The target is a dinitrogenase iron-molybdenum cofactor biosynthesis domain-containing protein from Ignavibacteriota, possibly a single domain of it: MKLLAIPNFGERISPRLDYAESLHLITVEENSVIKKETIKIIPHNLLDRINLIIGLKPNVVICDGLSDLIYNKLTENKIEVIPWIHGSVNEIIEKYLNGDIQVKATKI

The starting binder is a nanobody (VHH): QVQLQESGGGLVQAGGSLRLSCAASGSISSIDFMGWYRQAPGKQREFVAISSDGEPYYAGSVKGRFTISRDNAKNTVYLQMNSLEPEDTAVYYCNVLAGRRDYWGQGTQVTVSA

Computed backbone of the complex, before any changes:
Amino acid sequence: MKLLAIPNFGERISPRLDYAESLHLITVEENSVIKKETIKIIPHNLLDRINLIIGLKPNVVICDGLSDLIYNKLTENKIEVIPWIHGSVNEIIEKYLNGDIQVKATKI
Amino acid sequence: QVQLQESGGGLVQAGGSLRLSCAASGSISSIDFMGWYRQAPGKQREFVAISSDGEPYYAGSVKGRFTISRDNAKNTVYLQMNSLEPEDTAVYYCNVLAGRRDYWGQGTQVTVSA
Repeated sequence: MKLLAIPNFGERISPRLDYAESLHLITVEENSVIKKETIKIIPHNLLDRINLIIGLKPNVVICDGLSDLIYNKLTENKIEVIPWIHGSVNEIIEKYLNGDIQVKATKI
Repeated sequence: QVQLQESGGGLVQAGGSLRLSCAASGSISSIDFMGWYRQAPGKQREFVAISSDGEPYYAGSVKGRFTISRDNAKNTVYLQMNSLEPEDTAVYYCNVLAGRRDYWGQGTQVTVSA
């Protein structure tokens, strides 16, 4: 069972993790969606927004643009990050379930 | 690295307009996002607008009044601010994400009088 977090602007993934209006939380088990919910991201400042995401303890964040600073903060908290992903949230969920997107290993 | 220079701030009466500019210079291989934030006195910095290769995005408080645009040949982003209200009074900061790093300008003051 995995918890996915996808920051969104309306029906599509947010262009930046930091500005997302809300967060789709998707519980996945054996390639099936078990639960979906949407949480508004209320804090205005970046640190509080990132700490909100960390506090939800997702296994994976799927996002578009982010800085290395934010990437490292998430991974330091044992959250896998799939960055630079575009498209609608539903399309992205399907790609994740099909194995078409996955966490990339960081090379030195 | 990348340096950002904002311009176009100033004092304007409510209902007025201003256009902000932000020019990026330095070692730029590519720019992923350019955008605007603002910080009012005693408040935290907040998102205003962002431009990318797709459609622009706006904070709800400025949608319909502000327009972001970008001149890629000049590495410059603009913020057209119409129907300004006293609540728009803030220092406006340019932000650029390039090479997986965020760069920030020094800010330009916008003051909207009643």

Both chains are numbered sequentially, without an antibody numbering scheme. All structures are computed, and each change in binding reflects how a structure prediction model rates that variant's interface, not a measurement.

The site consists mostly of target loops, carrying R12, P15, R16, D18, Y19, H44, D64 to S67, W84 and H86, with F9 on a strand and D68 in a helix. At the start, the binder's CDR1 lies against target W84, its CDR2 and framework cover target F9, P15 and Y19, and its CDR3 reaches target R16 and G65 to D68. Each design modifies the incumbent, the best sequence so far, and is compared with it.

## Design 1: F33Y/Y57F

With F33Y/Y57F, predicted binding is improved. In CDR1, F33 packs on target P15, R16, G65 and W84; Y33 keeps R16 and W84 and adds a hydrogen bond to D64. In CDR2, F57 loses tyrosine's hydrogen bond to target R12 but still packs on F9, R12 and P15. A hydroxyl may be more useful beside the aspartate, though neither replacement is isolated. This design becomes the incumbent.

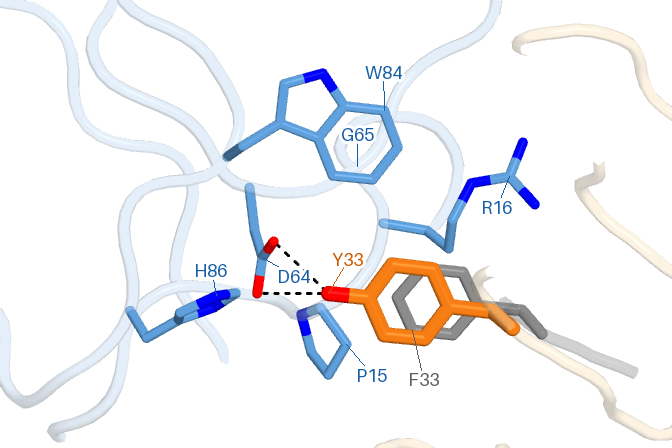
F33Y is shown with the old side chain in gray, the new one in orange, and target residues, including R16, D64 and W84, in blue. Dashes in these pictures mark polar contacts in a single prediction; the discussion ignores those that don't recur across predictions.

## Design 2: L97E/D102Y

L97E/D102Y is far less likely to bind, by the model, which cannot place it confidently. In the incumbent's CDR3, L97 packs on target R16, G65, L66, S67 and W84, and D102 forms a salt bridge with R16. Burying a carboxylate and removing that bridge could each be costly.

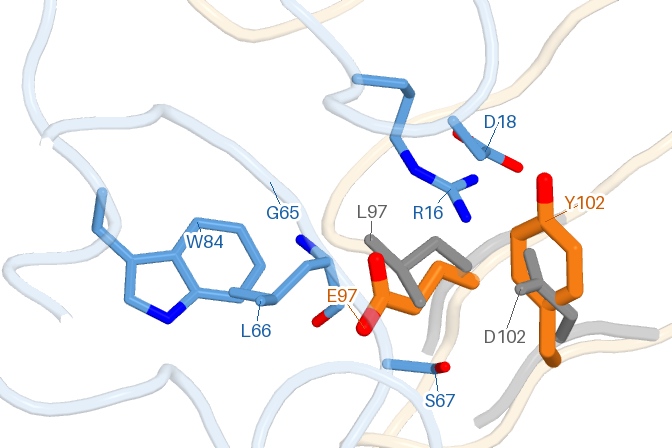
L97E/D102Y is laid onto the earlier pose, beside target R16, D18 and W84.

## Design 3: S30D/L97F

Predicted binding is reduced by S30D/L97F. CDR1's S30 has no steady contact, and D30 only grazes target K107. F97 touches the same residues as leucine, but binder Y33 loses its packing on target W84 and binder N95 its hydrogen bond to R16. The larger ring may crowd its neighbours.

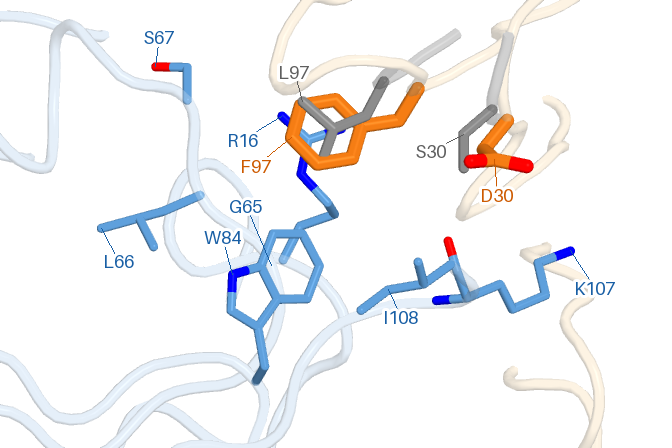
S30D/L97F is shown with target R16, L66, W84 and K107.

## Design 4: Y33R/Y58T

Y33R/Y58T sharply reduces predicted binding and leaves the pose uncertain. Arginine could in principle pair with target D64, but it removes the ring that packs on R16 and W84 and brings positive charge near R16. CDR2's Y58 only brushes target F9, making position 33 the likelier cause.

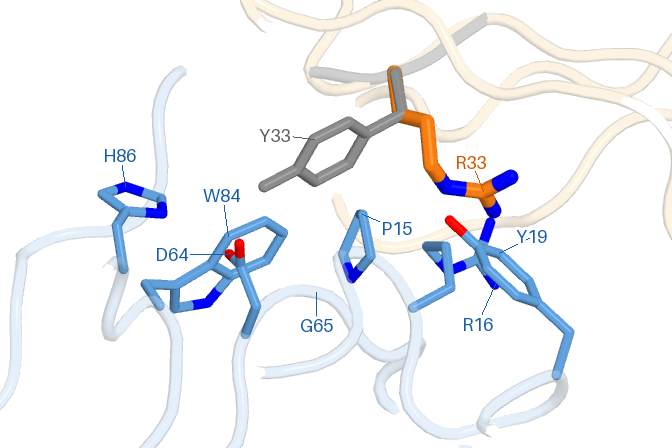
Y33R is laid onto the earlier pose, among target R16, D64 and W84.

## Design 5: Y33G/A59L

For Y33G/A59L, predicted binding is again greatly reduced, with no reliable pose. Glycine can supply neither Y33's packing nor its hydrogen bond to target D64. CDR2's A59 lies at the margin, near target F9, and leucine's effect there cannot be separated.

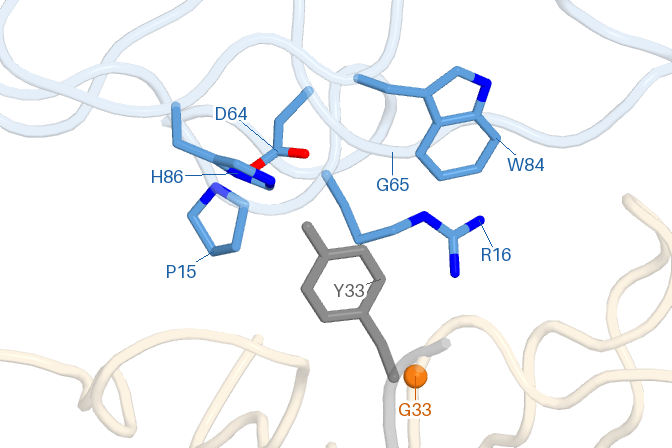
Y33G is shown with target R16, D64 and W84.

## Design 6: R100E/D102P

The model finds R100E/D102P much less likely to bind and settles on no dependable pose. CDR3's R100 meets target D68 through packing, a salt bridge and a backbone-to-backbone hydrogen bond. Glutamate would put like charges together, while P102 removes the bridge to target R16 and may distort the loop.

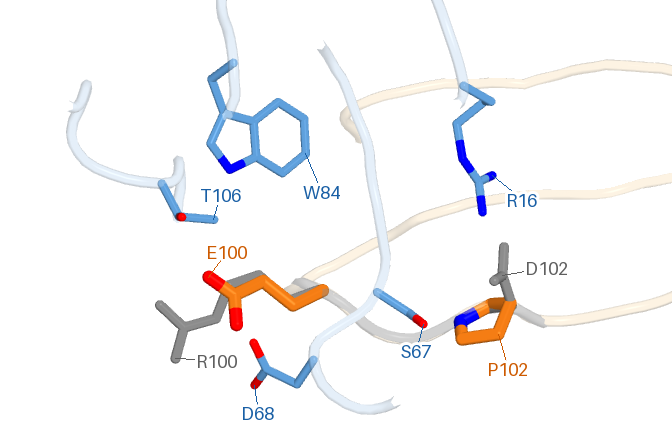
R100E/D102P is laid onto the earlier pose, near target R16 and D68.

## Design 7: S30N/I50A

S30N/I50A reduces predicted binding. Position 30 stays clear of the target. CDR2's I50 packs on target P15 and R16, whereas alanine reaches neither, and binder Y33 loses its hydrogen bond to D64. Isoleucine's bulk may both fill space and support the tyrosine.

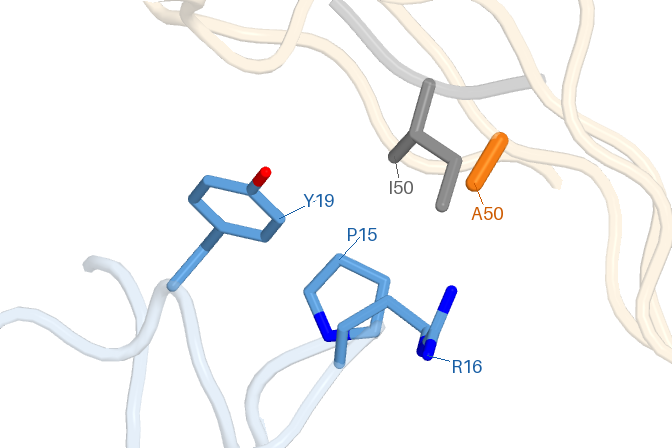
I50A is shown with target P15, R16 and Y19.

## Design 8: S30W/R100N

S30W/R100N is less likely to bind, by the model. W30 gains packing on target T106. N100 keeps the packing and backbone bond with target D68, exchanging the salt bridge for a hydrogen bond, while binder L97 loses touch with S67. The contacts do not establish which replacement is responsible.

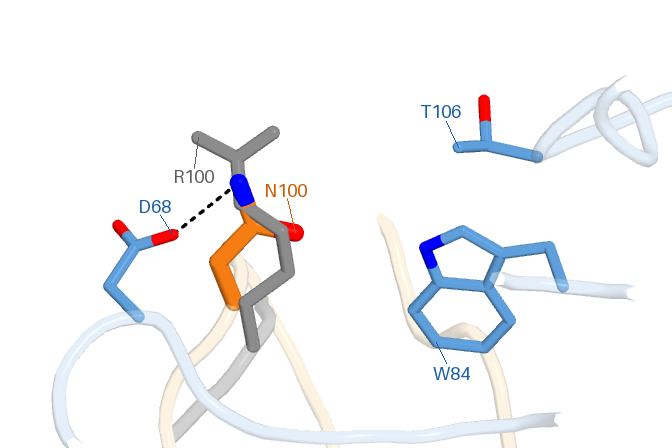
R100N is shown with target D68, W84 and T106.

## Design 9: S29F/F57I

After S29F/F57I, predicted binding is essentially unchanged, and the incumbent stays. Neither side chain at CDR1 position 29 engages the target. I57 packs on target F9, R12 and P15 as phenylalanine does, suggesting that this patch does not require a ring.

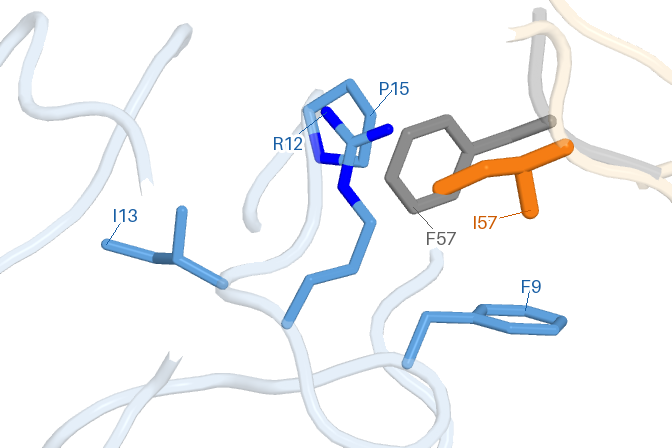
F57I is shown with target F9, R12 and P15.

## Design 10: S52A/R100G

S52A/R100G improves predicted binding and becomes the incumbent. CDR2 position 52 has no steady contact before or after. G100 gives up the salt bridge and packing with target D68 but keeps the backbone bond, and binder Y33 gains packing on D64 and G65. The bridge is evidently dispensable here. Glycine's flexibility may help the loop settle, although A52 could also contribute.

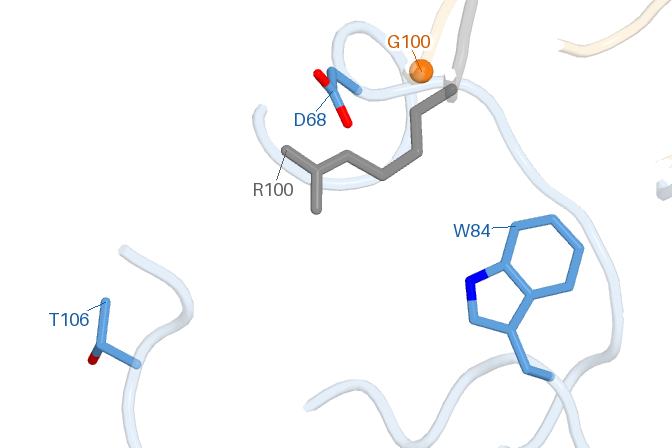
R100G is shown with target D68, W84 and T106.

## Design 11: D32E/I50S

Predicted binding is strongly reduced with D32E/I50S. In CDR1, E32 packs on target W84 as aspartate does. S50 touches target P15 but loses R16, and binder Y33 loses its contacts with D64 and G65, although binder W104 now meets Y19. As with I50A, a smaller residue seems to leave the tyrosine unsupported.

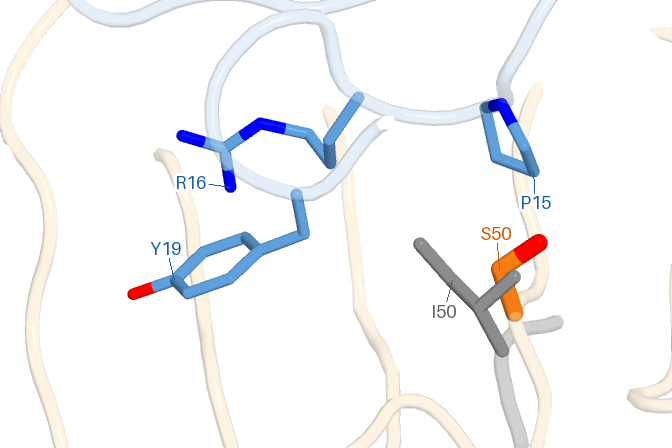
I50S is shown with target P15, R16 and Y19.

## Design 12: D53N/L97D

By the model, D53N/L97D is far less likely to bind, and its placement is uncertain. CDR2's D53 has no steady contact in the incumbent. The more plausible cause is D97, which puts a short, charged side chain where leucine packs against target L66 and W84.

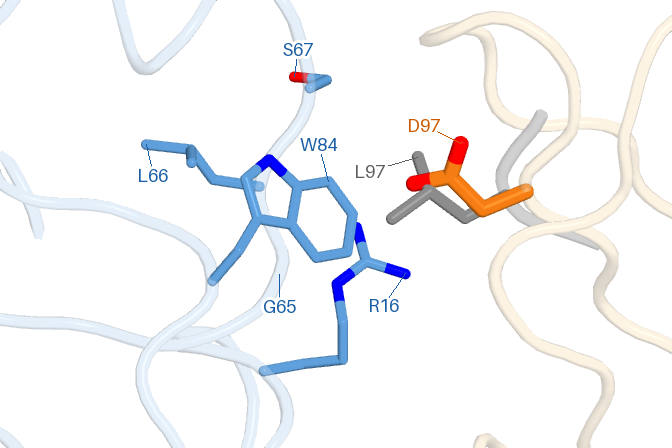
L97D is laid onto the earlier pose, among target R16, L66 and W84.

## Design 13: Y33G/D102Y

Y33G/D102Y greatly reduces predicted binding and yields no trustworthy pose. It removes both the ring and the salt bridge that engage target R16, along with the hydrogen bond to D64. Each replacement has now fared badly with two different partners, but neither is tested alone.

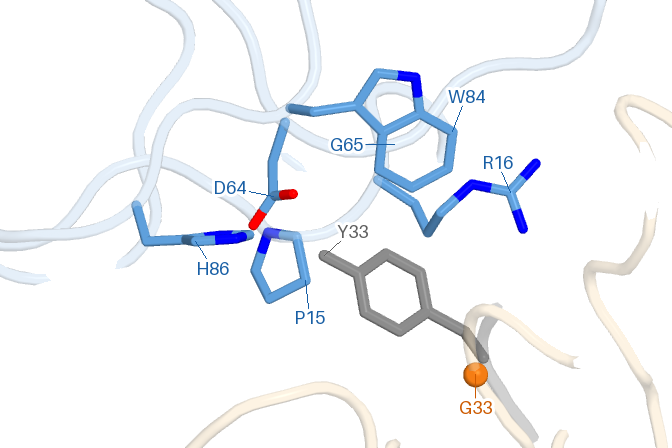
Y33G is laid onto the earlier pose, among target R16, D64 and W84.

## Design 14: A59P/L97I

With A59P/L97I, predicted binding is much reduced. P59, like alanine, only skims target F9. I97 keeps target R16, L66 and W84 but loses G65 and S67. Binder Y33 stops packing on D64, and I50 on R16, while binder Q44 and W104 gain contacts with target P43 and Y19. Isoleucine's branching near the backbone may fit poorly, or proline may strain CDR2.

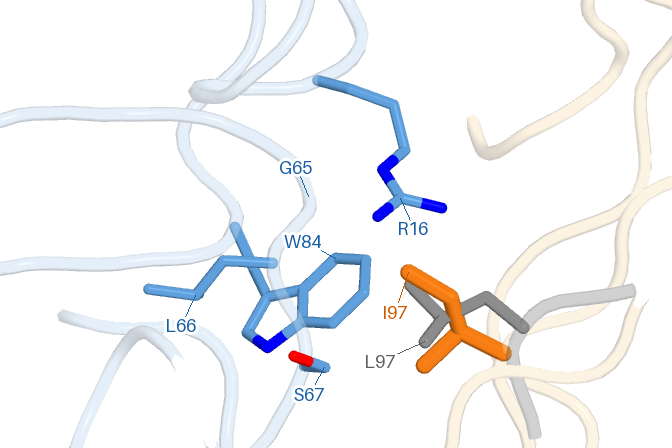
L97I is shown with target R16, G65, L66, S67 and W84.

## Design 15: I28V/F57H

Predicted binding is improved by I28V/F57H, which becomes the incumbent. CDR1 position 28 stays off the target. H57 keeps the packing on target F9 and P15 but leaves R12. Binder D53 gains a hydrogen bond to target H86, while Y33 loses G65. A small shift of CDR2 may explain the gain, but credit cannot go to either replacement alone.

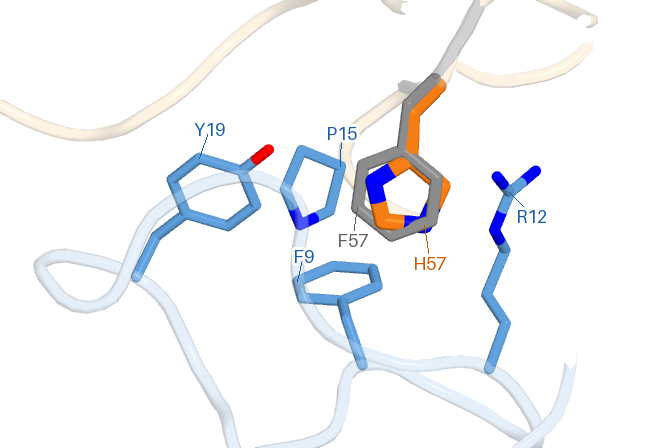
F57H is shown with target F9, R12, P15 and Y19.

## Design 16: P56G/R101K

P56G/R101K leaves predicted binding about the same, so the incumbent is kept. Neither CDR2 position 56 nor CDR3 position 101 makes steady contact, before or after. The hydrogen bond from binder D53 to target H86 disappears, which suggests that it is not essential.

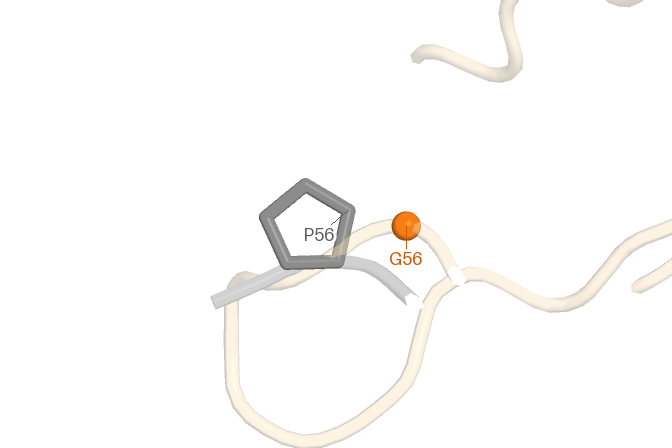
P56G is shown with no target residue close enough to draw.

## Design 17: Y33N/A59Q

Y33N/A59Q is much less likely to bind, by the model, and has no well-defined pose. Asparagine can form hydrogen bonds, but probably lacks the reach to meet target D64 and the flat surface to cover R16 and W84. Q59, near target F9, may add to the loss.

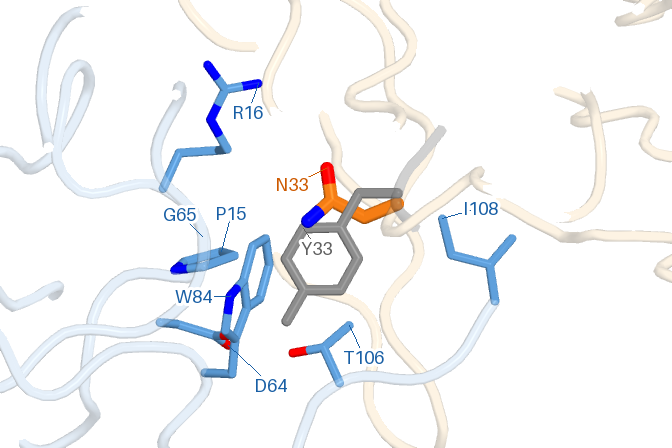
Y33N is shown with target R16, D64 and W84.

## Design 18: D53T/N95E

For D53T/N95E, predicted binding is heavily reduced and the pose is unresolved. In the incumbent, D53 packs on and hydrogen bonds to target H86, and CDR3's N95 lightly touches R16. Glutamate might be expected to attract that arginine, but could be too long or too buried. The contacts alone do not explain so large a loss.

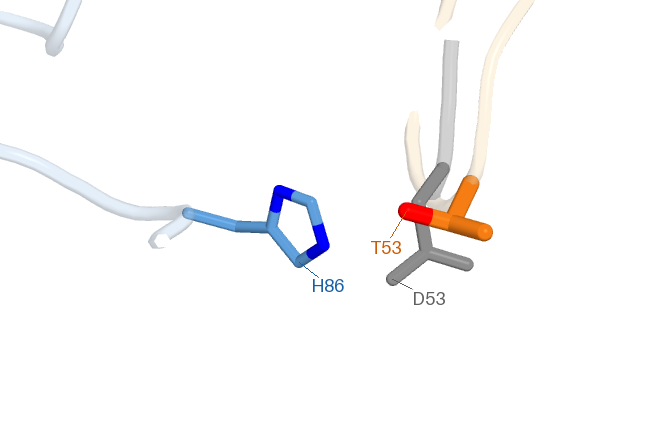
D53T is laid onto the earlier pose, beside target H86.

## The resulting binder

The best sequence overall is design 15: QVQLQESGGGLVQAGGSLRLSCAASGSVSSIDYMGWYRQAPGKQREFVAISADGEPHYAGSVKGRFTISRDNAKNTVYLQMNSLEPEDTAVYYCNVLAGGRDYWGQGTQVTVSA

It differs from the start by I28V/F33Y/S52A/Y57H/R100G. Its predicted binding is greatly improved, and the modelled interface is confident. The framework also participates: binder F47 packs on target F9 and Y19, Y37 hydrogen bonds to target D18, and Q44 and the R45 backbone hydrogen bond to target H44.

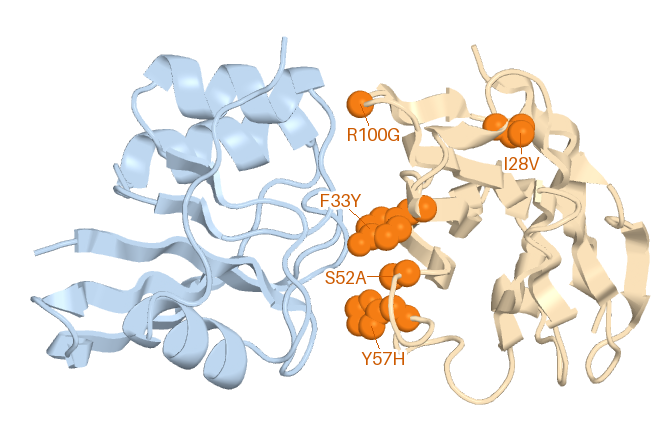
The final complex shows the target in pale blue, the binder in pale orange, and side chains that differ from the start as orange spheres.

## What the predictions favor

The predictions favor a binder that surrounds target R16 and packs against W84. Tyrosine suits binder position 33, offering a ring to both residues and a hydroxyl to target D64. Leucine suits 97, against target G65, L66 and W84. Position 50 appears to need isoleucine's hydrophobic bulk over target P15 and R16, and aspartate at 102 supplies the salt bridge to R16.

The edges are more permissive. Binder position 57 accepts phenylalanine, isoleucine or histidine over target F9 and P15. At 100, glycine suffices for the backbone bond to target D68, with no positive charge needed.

The changes to avoid are loss of the ring at binder position 33, small residues at 50, acidic, aromatic or beta-branched residues at 97, glutamate at 100 and loss of the acid at 102. Every design altering 30 or 59 also has reduced predicted binding, as does D53T/N95E. Because all replacements come in pairs, these preferences are inferences, firmest at 33 and 97, where several different replacements point the same way.